Mutating an antibody Fv against a Cro/Cl family transcriptional regulator

The target is a Cro/Cl family transcriptional regulator from Enterobacterales: MLKRDLISHFGTATAAAKALGVSKSTVSLWKEIVPWQYALLAEKQTDGALTFDSKSYDKTNESAA

The starting Fv, numbered sequentially along each chain: VH: QVQLVQSGAEVKKPGASVKVSCKAFGYTFTDATIHWVRQAPGQGLEWVGWILIDAAFTNYAQKFQGRVTMTRDTSISTAYMELSRLRSDDTAVYYCARSLNYDEFSRELDYWGQGTMVTVSS VL: DIQMTQSPSSVSASVGDRVTIACRASQSIRSYLNWYQQRPGKAPQLLIYAASSLQSGVPSRFSGSGSGTDFTLTINSLQPEDFATYYCQQSHNSPFTFGGGTKLEIK

Folding the sequences together gives this model.
Amino acid sequence: MLKRDLISHFGTATAAAKALGVSKSTVSLWKEIVPWQYALLAEKQTDGALTFDSKSYDKTNESAA
Amino acid sequence: QVQLVQSGAEVKKPGASVKVSCKAFGYTFTDATIHWVRQAPGQGLEWVGWILIDAAFTNYAQKFQGRVTMTRDTSISTAYMELSRLRSDDTAVYYCARSLNYDEFSRELDYWGQGTMVTVSS
Amino acid sequence: DIQMTQSPSSVSASVGDRVTIACRASQSIRSYLNWYQQRPGKAPQLLIYAASSLQSGVPSRFSGSGSGTDFTLTINSLQPEDFATYYCQQSHNSPFTFGGGTKLEIK
Repeated sequence: MLKRDLISHFGTATAAAKALGVSKSTVSLWKEIVPWQYALLAEKQTDGALTFDSKSYDKTNESAA
Repeated sequence: QVQLVQSGAEVKKPGASVKVSCKAFGYTFTDATIHWVRQAPGQGLEWVGWILIDAAFTNYAQKFQGRVTMTRDTSISTAYMELSRLRSDDTAVYYCARSLNYDEFSRELDYWGQGTMVTVSS
Repeated sequence: DIQMTQSPSSVSASVGDRVTIACRASQSIRSYLNWYQQRPGKAPQLLIYAASSLQSGVPSRFSGSGSGTDFTLTINSLQPEDFATYYCQQSHNSPFTFGGGTKLEIK
């Protein structure tokens, strides 16, 4: 799950943080990829409109590409 | 200096419940996920579940679904695991262990509590 | 659920020996494989994460390799403190299952 896709879904980083029940500073500390536990939470909170994709969390696939 | 300190040993009868505590020291409690892992006497390690401390979001092994509840109190940096409808094969040492949230790829259990022995006997 | 199969279940070795422990997953876990050491009466301790990354403070005689389904922990030049039980764990999908363990005993 890309951080930009999470933010775009909710409109702002603040709105995304509120939807997940975390602080905006928590969201701002993430790099390009939403940490996997929060990605699972976001999938649940959006009823699958945002999806957890295990391929996004495979360092070896990114290196091989 | 990271430390997880668990509550003391418990003796329970079948059908009872147990609640084990895990107090965190030396790091920001909400930066981590707490896993619970048990070990029956003379046996291997069995994963029970995790709780994402920040959001109180839980994930349980199917075997424990409906009998286990994981909670936390962020004001005292403490995680809890409650197991209900105990039976003799729940006799085990119960460990809490930490994984950090902020590495998008990190899932390892880097620090463990000392364990809590739970004995279920008639 | 992903089953983790460790082999051997026990091994007898001498100080200075090289020991190899195998771990096999029932389906691909990519590189989401961790190794733990457990000394008698103690909590497990992390040795290796992400299949091959050495945890801080762990001696360089420990190494991990593998990806997909087949993984190996290698201990070069065994020391007296290395006689313990070793567990692999997959952290790819919940439940985060452990292997059955490998007991390393002094010969």

All structures and effects on binding described here are computed predictions, plausible guesses rather than measurements.

1. What does VH W50->Q do in CDR-H2? The variant is predicted to bind more weakly than the starting design, which remains the template for the next mutation. VH W50 lies against target W36, whereas glutamine finds no stable partner. The smaller, polar side chain probably cannot replace the broad surface that one tryptophan offers another.

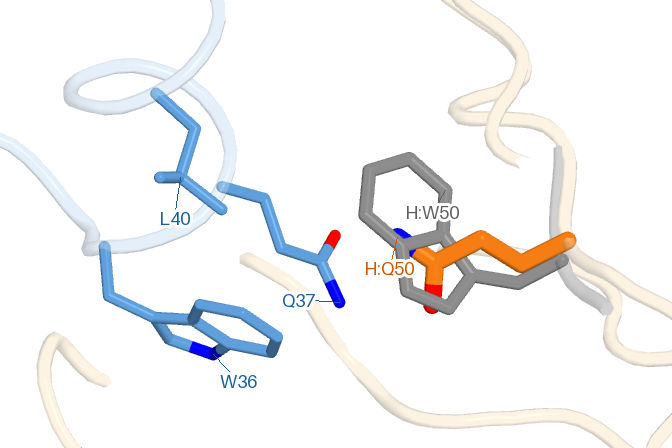
VH W50->Q beside target W36, Q37 and L40, with the old side chain in gray, the new one in orange and target residues in blue. In every panel, a dashed line is a polar contact in that particular model; the text follows the consensus of the predictions, so the two can differ.

2. How do VH L52->I in CDR-H2 and VH F105->E in CDR-H3 fare together? The pair ranks far lower and is dropped. In the template, VH L52 rests on target Q37 and Y38, and VH F105 on target Y57 and K59. The variant cannot be placed reliably on the target. Branching closer to the backbone at VH 52 could spoil the fit, as could trading a ring for a charge at VH 105, but the effects cannot be separated.

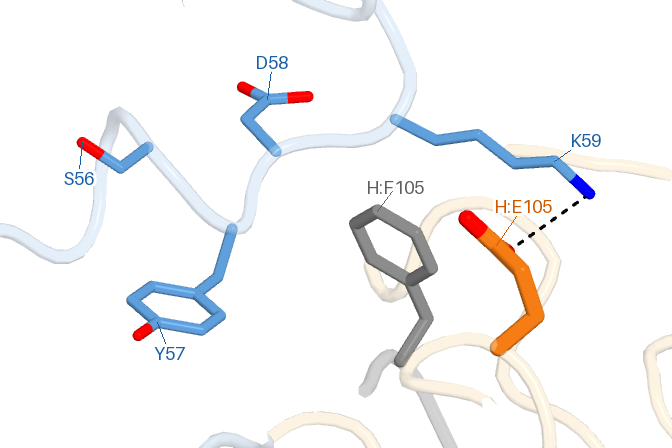
VH F105->E with target S56, Y57, D58 and K59.

3. What follows from VL H92->N in CDR-L3? This mutation is expected to enhance affinity, and it joins the template. Neither histidine nor asparagine keeps a steady hold on the target, and elsewhere VL R30 loses its salt bridge to target D58. The contacts do not explain the gain.

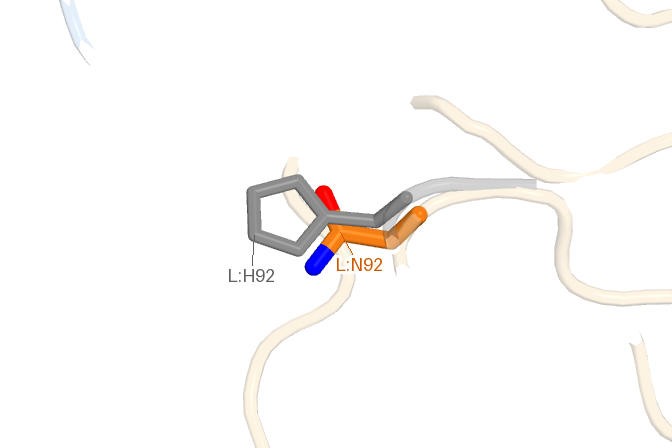
VL H92->N, with no target residue near enough to draw.

4. What happens with VH F57->E in CDR-H2? The variant underperforms in silico, so phenylalanine stays. Its ring covers target L40, L41 and K44 on a helix. Glutamate still meets target L41 and forms a salt bridge with target K44, but leaves target L40. Although VH T33 gains packing against target Q37, VH W50 parts from target W36 and VH D54 from target Y38. A charge pair seems a poor exchange for covering this largely nonpolar patch.

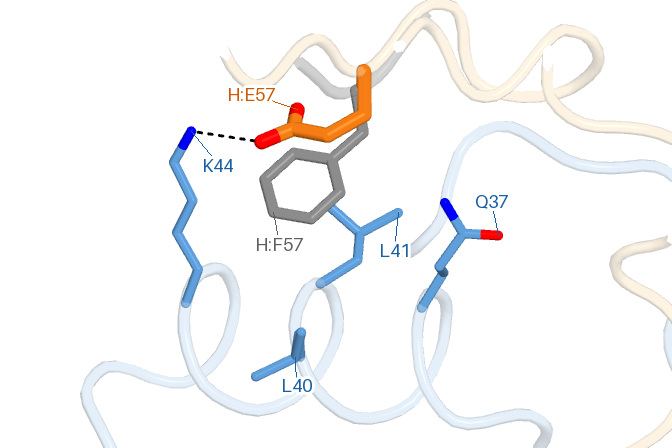
VH F57->E with target Q37, L40, L41 and K44.

5. How does the design respond to VH A55->I in CDR-H2? Predicted binding is much weaker, and the template is unchanged. Alanine only grazes target L20, G21, V22 and L41, and with isoleucine no dependable binding arrangement emerges. Light contact need not mean spare room: the space may admit little more than a methyl group.

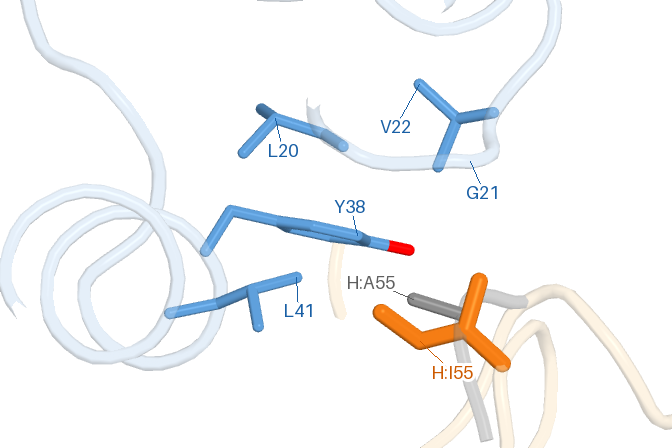
VH A55->I among target L20, G21, V22, Y38 and L41.

6. What comes of pairing VH E104->Q in CDR-H3 with VL Y32->E in CDR-L1? Together they are expected to reduce affinity sharply, and neither is kept. VH Q104 retains the contact with target I33 and adds target P35. VL E32, however, merely brushes target Y57 and K59, where tyrosine made a hydrogen bond to the target Y57 backbone. VL R30 also loses a hydrogen bond to the target S54 backbone. The missing tyrosine is a plausible cause, though neither mutation is tested alone.

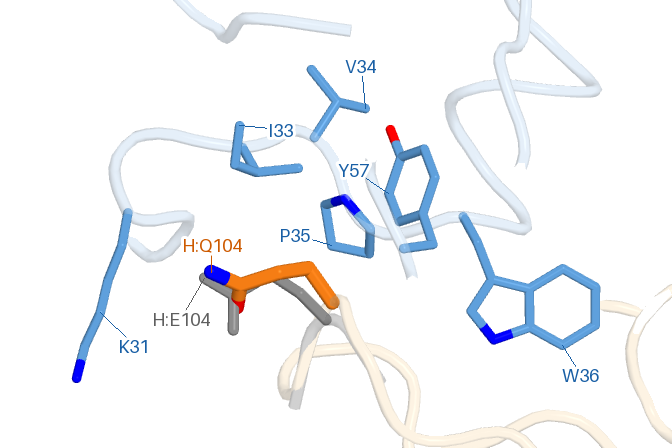
VH E104->Q with target K31, I33, V34, P35, W36 and Y57.

7. Where does VH R107->I in CDR-H3 rank? It ranks lower than the template, which retains arginine. Both side chains lean on target W36, but hydrogen bonds vanish nearby: those from VH T33 and VH N101 to target Q37, and that from the VH S106 backbone to target W36. New packing of VH W50 against target Q37 and a restored salt bridge between VL R30 and target D58 do not compensate. The long, flexible arginine may permit a loop shape that branched isoleucine disturbs.

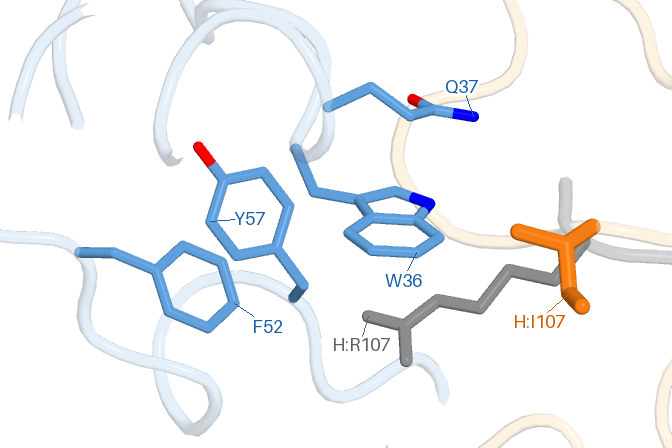
VH R107->I with target W36, Q37, F52 and Y57.

8. What is the effect of VH E108->Y, the next position in CDR-H3? The variant ranks about level with the template and is not adopted. Neither side chain engages the target consistently, which may be why exchanging an acid for an aromatic ring matters so little.

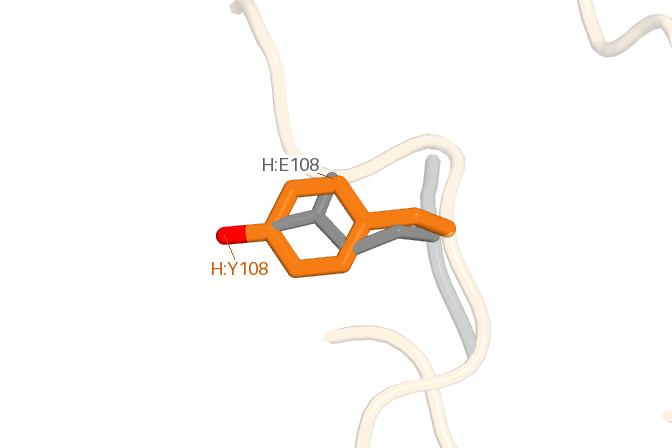
VH E108->Y, with no target residue within drawing range.

9. How does VH L52->W fare in CDR-H2? It is predicted to bind far more weakly, so leucine remains. Leucine sits against target Q37 and Y38, while the tryptophan variant has no well-defined position on the target. Those target residues belong to a helix, which probably cannot give way to such a bulky ring system.

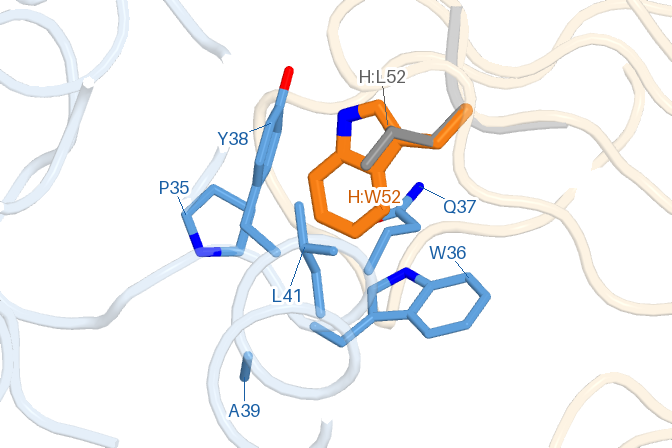
VH L52->W laid onto the template's pose, with target P35, W36, Q37, Y38, A39 and L41.

10. And what of VH L52->Y? This variant underperforms by a wide margin in silico and is discarded. Again, leucine's fit against target Q37 and Y38 gives way to an uncertain placement. Both aromatic replacements, like the earlier pair containing isoleucine, are consistent with a site that favors leucine's particular size and shape.

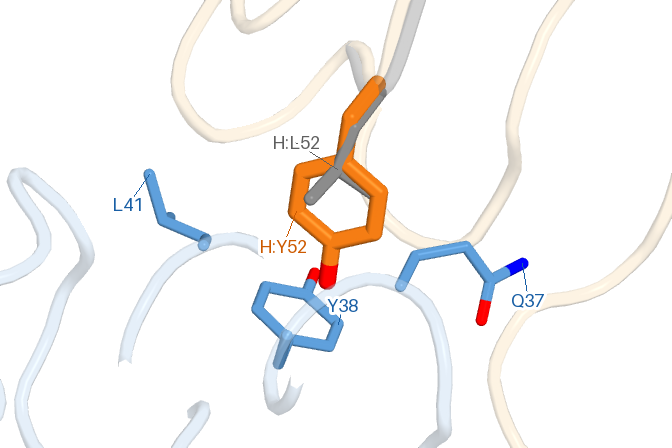
VH L52->Y laid onto the template's pose, with target Q37, Y38 and L41.

11. What does VH D54->N change in CDR-H2? The variant is predicted to bind more tightly and becomes the template. Like the aspartate before it, asparagine rests on target V22 and hydrogen bonds to target T26 and Y38, though it no longer packs against the latter. VH T33 and VH W50 gain packing on target Q37, while VH F57 lets go of target K44, and VH N101 loses its hydrogen bond to target Q37 and its packing on target Y38. A neutral amide may be easier to bury beside valine while still satisfying the target's hydroxyl groups.

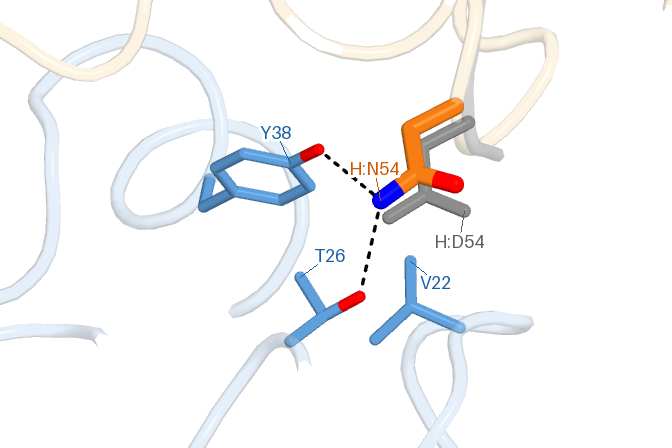
VH D54->N with target V22, T26 and Y38.

12. What do VH D103->L in CDR-H3 and VL S53->T in CDR-L2 do jointly? Expected affinity is essentially unchanged, and the template stays as it is. VH D103 has no lasting target contact, and leucine only skims target P35. At VL 53, neither serine nor threonine engages the target, so the interface gains little and loses little.

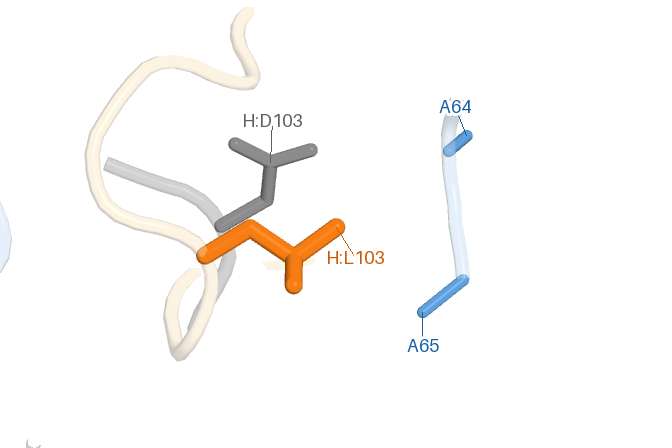
VH D103->L with target A64 and A65.

13. How does VH F57->S in CDR-H2 combine with VL S31->E in CDR-L1? The combination ranks far lower and is set aside. In the template, VH F57 covers target L40 and L41, and VL S31 lightly touches target T60. The variant settles into no reliable pose. Uncovering the leucines would fit the result of variant 4, but the added VL charge could also contribute.

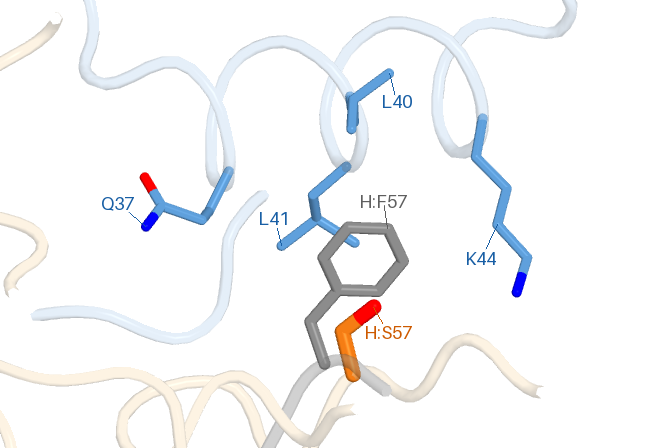
VH F57->S with target Q37, L40, L41 and K44.

14. What does VH D103->L do by itself? It performs much like the template in silico and is not taken up here. Aspartate has no stable partner, and leucine again makes only glancing contact with target P35, apparently too little to matter. The similar result of variant 12 suggests that VL S53->T has little effect either.

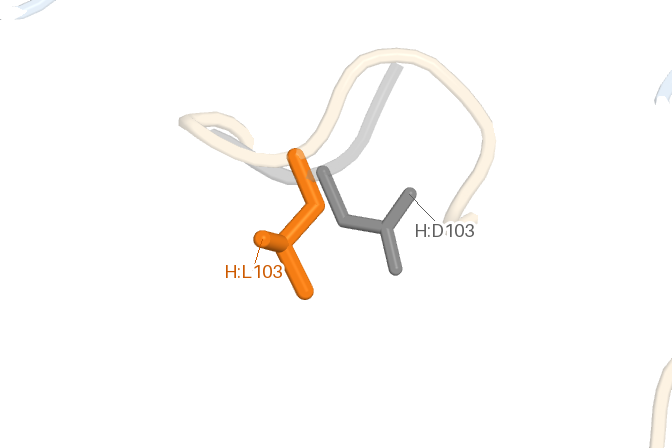
VH D103->L, with no target residue close enough to show.

15. What happens with VL S31->Y in CDR-L1? The mutation is expected to reduce affinity, so serine is retained. Serine scarcely reaches target T60, whereas tyrosine hydrogen bonds to the backbone of target Y57 and K59 and lies against target D58 and K59. Meanwhile, packing is lost between VL R30 and target D58, and between VH T33 and target Q37. The ring may win its contacts by displacing a neighbor and shifting the wider interface.

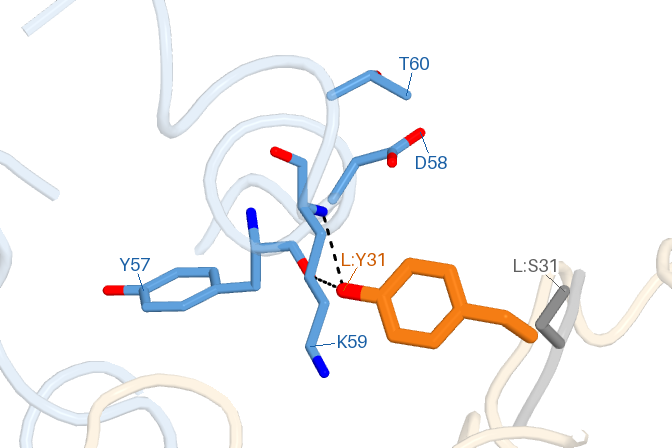
VL S31->Y with target Y57, D58, K59 and T60.

16. How does VH D103->L fare alongside VL P95->S in CDR-L3? This variant outperforms the template in silico, and both mutations are carried forward. Neither position holds a steady target contact before or after, and VL R30 loses its packing on target D58, so the contacts offer no explanation. Since VH D103->L alone changes little, the gain presumably comes from VL P95->S or from the combination, perhaps because removing proline lets the loop adjust.

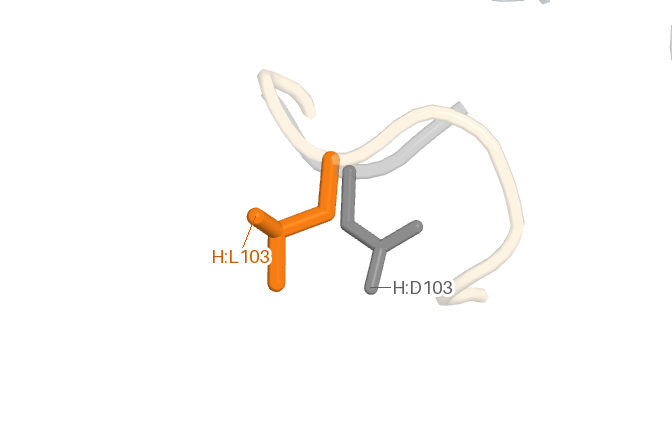
VH D103->L, with no target residue in drawing distance.

Variant 16 is the best design overall. It carries VH D54->N, VH D103->L, VL H92->N and VL P95->S and ranks far higher than the starting design, although its interface is predicted with only moderate confidence.

Its sequence: VH: QVQLVQSGAEVKKPGASVKVSCKAFGYTFTDATIHWVRQAPGQGLEWVGWILINAAFTNYAQKFQGRVTMTRDTSISTAYMELSRLRSDDTAVYYCARSLNYLEFSRELDYWGQGTMVTVSS VL: DIQMTQSPSSVSASVGDRVTIACRASQSIRSYLNWYQQRPGKAPQLLIYAASSLQSGVPSRFSGSGSGTDFTLTINSLQPEDFATYYCQQSNNSSFTFGGGTKLEIK

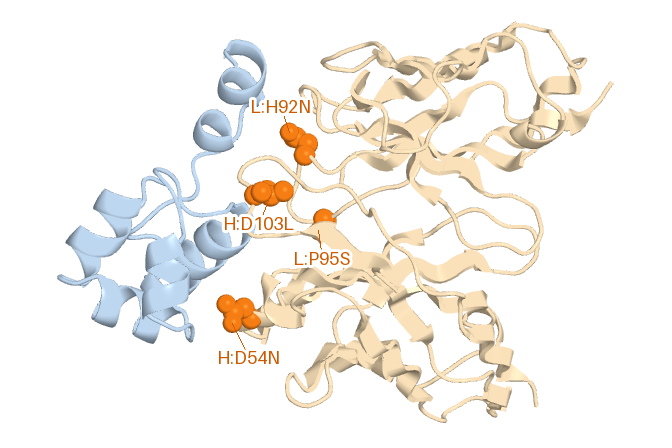
The whole final complex, with the target in pale blue, the binder in pale orange and side chains that differ from the start as orange spheres.

The predictions favor a binder that fits closely around the target's helical stretch from W36 to L41. Target W36 is met by the large side chains of VH W50, VH R107 and VL F96. Target Q37 takes a hydrogen bond from VH T33, and leucine at VH 52 suits the surface of target Q37 and Y38. Target L40 and L41 favor a nonpolar cover such as VH F57. Beside target V22, T26 and Y38, the preferred partner at VH 54 is a neutral amide that can hydrogen bond, with a small residue at VH 55.

A second patch, around target Y57 to K59, is held by the aromatic rings of VH F105 and VL Y32, the latter also bonding to the target backbone. VL A50 lies against target K59, and VL R30 forms a salt bridge with target D58, although that bridge does not track the ranking. Elsewhere, VH E104 rests on target I33.

The predictions argue against bulkier residues at VH 52, VH 55 and VL 31, polar replacements for the rings at VH 50 and VH 57, and isoleucine at VH 107. Glutamate at VH 105 or VL 32 is also suspect, though each appears only in a pair. They favor preserving the aromatic contacts while making modest changes around them, including CDR-L3 positions with no steady target contact.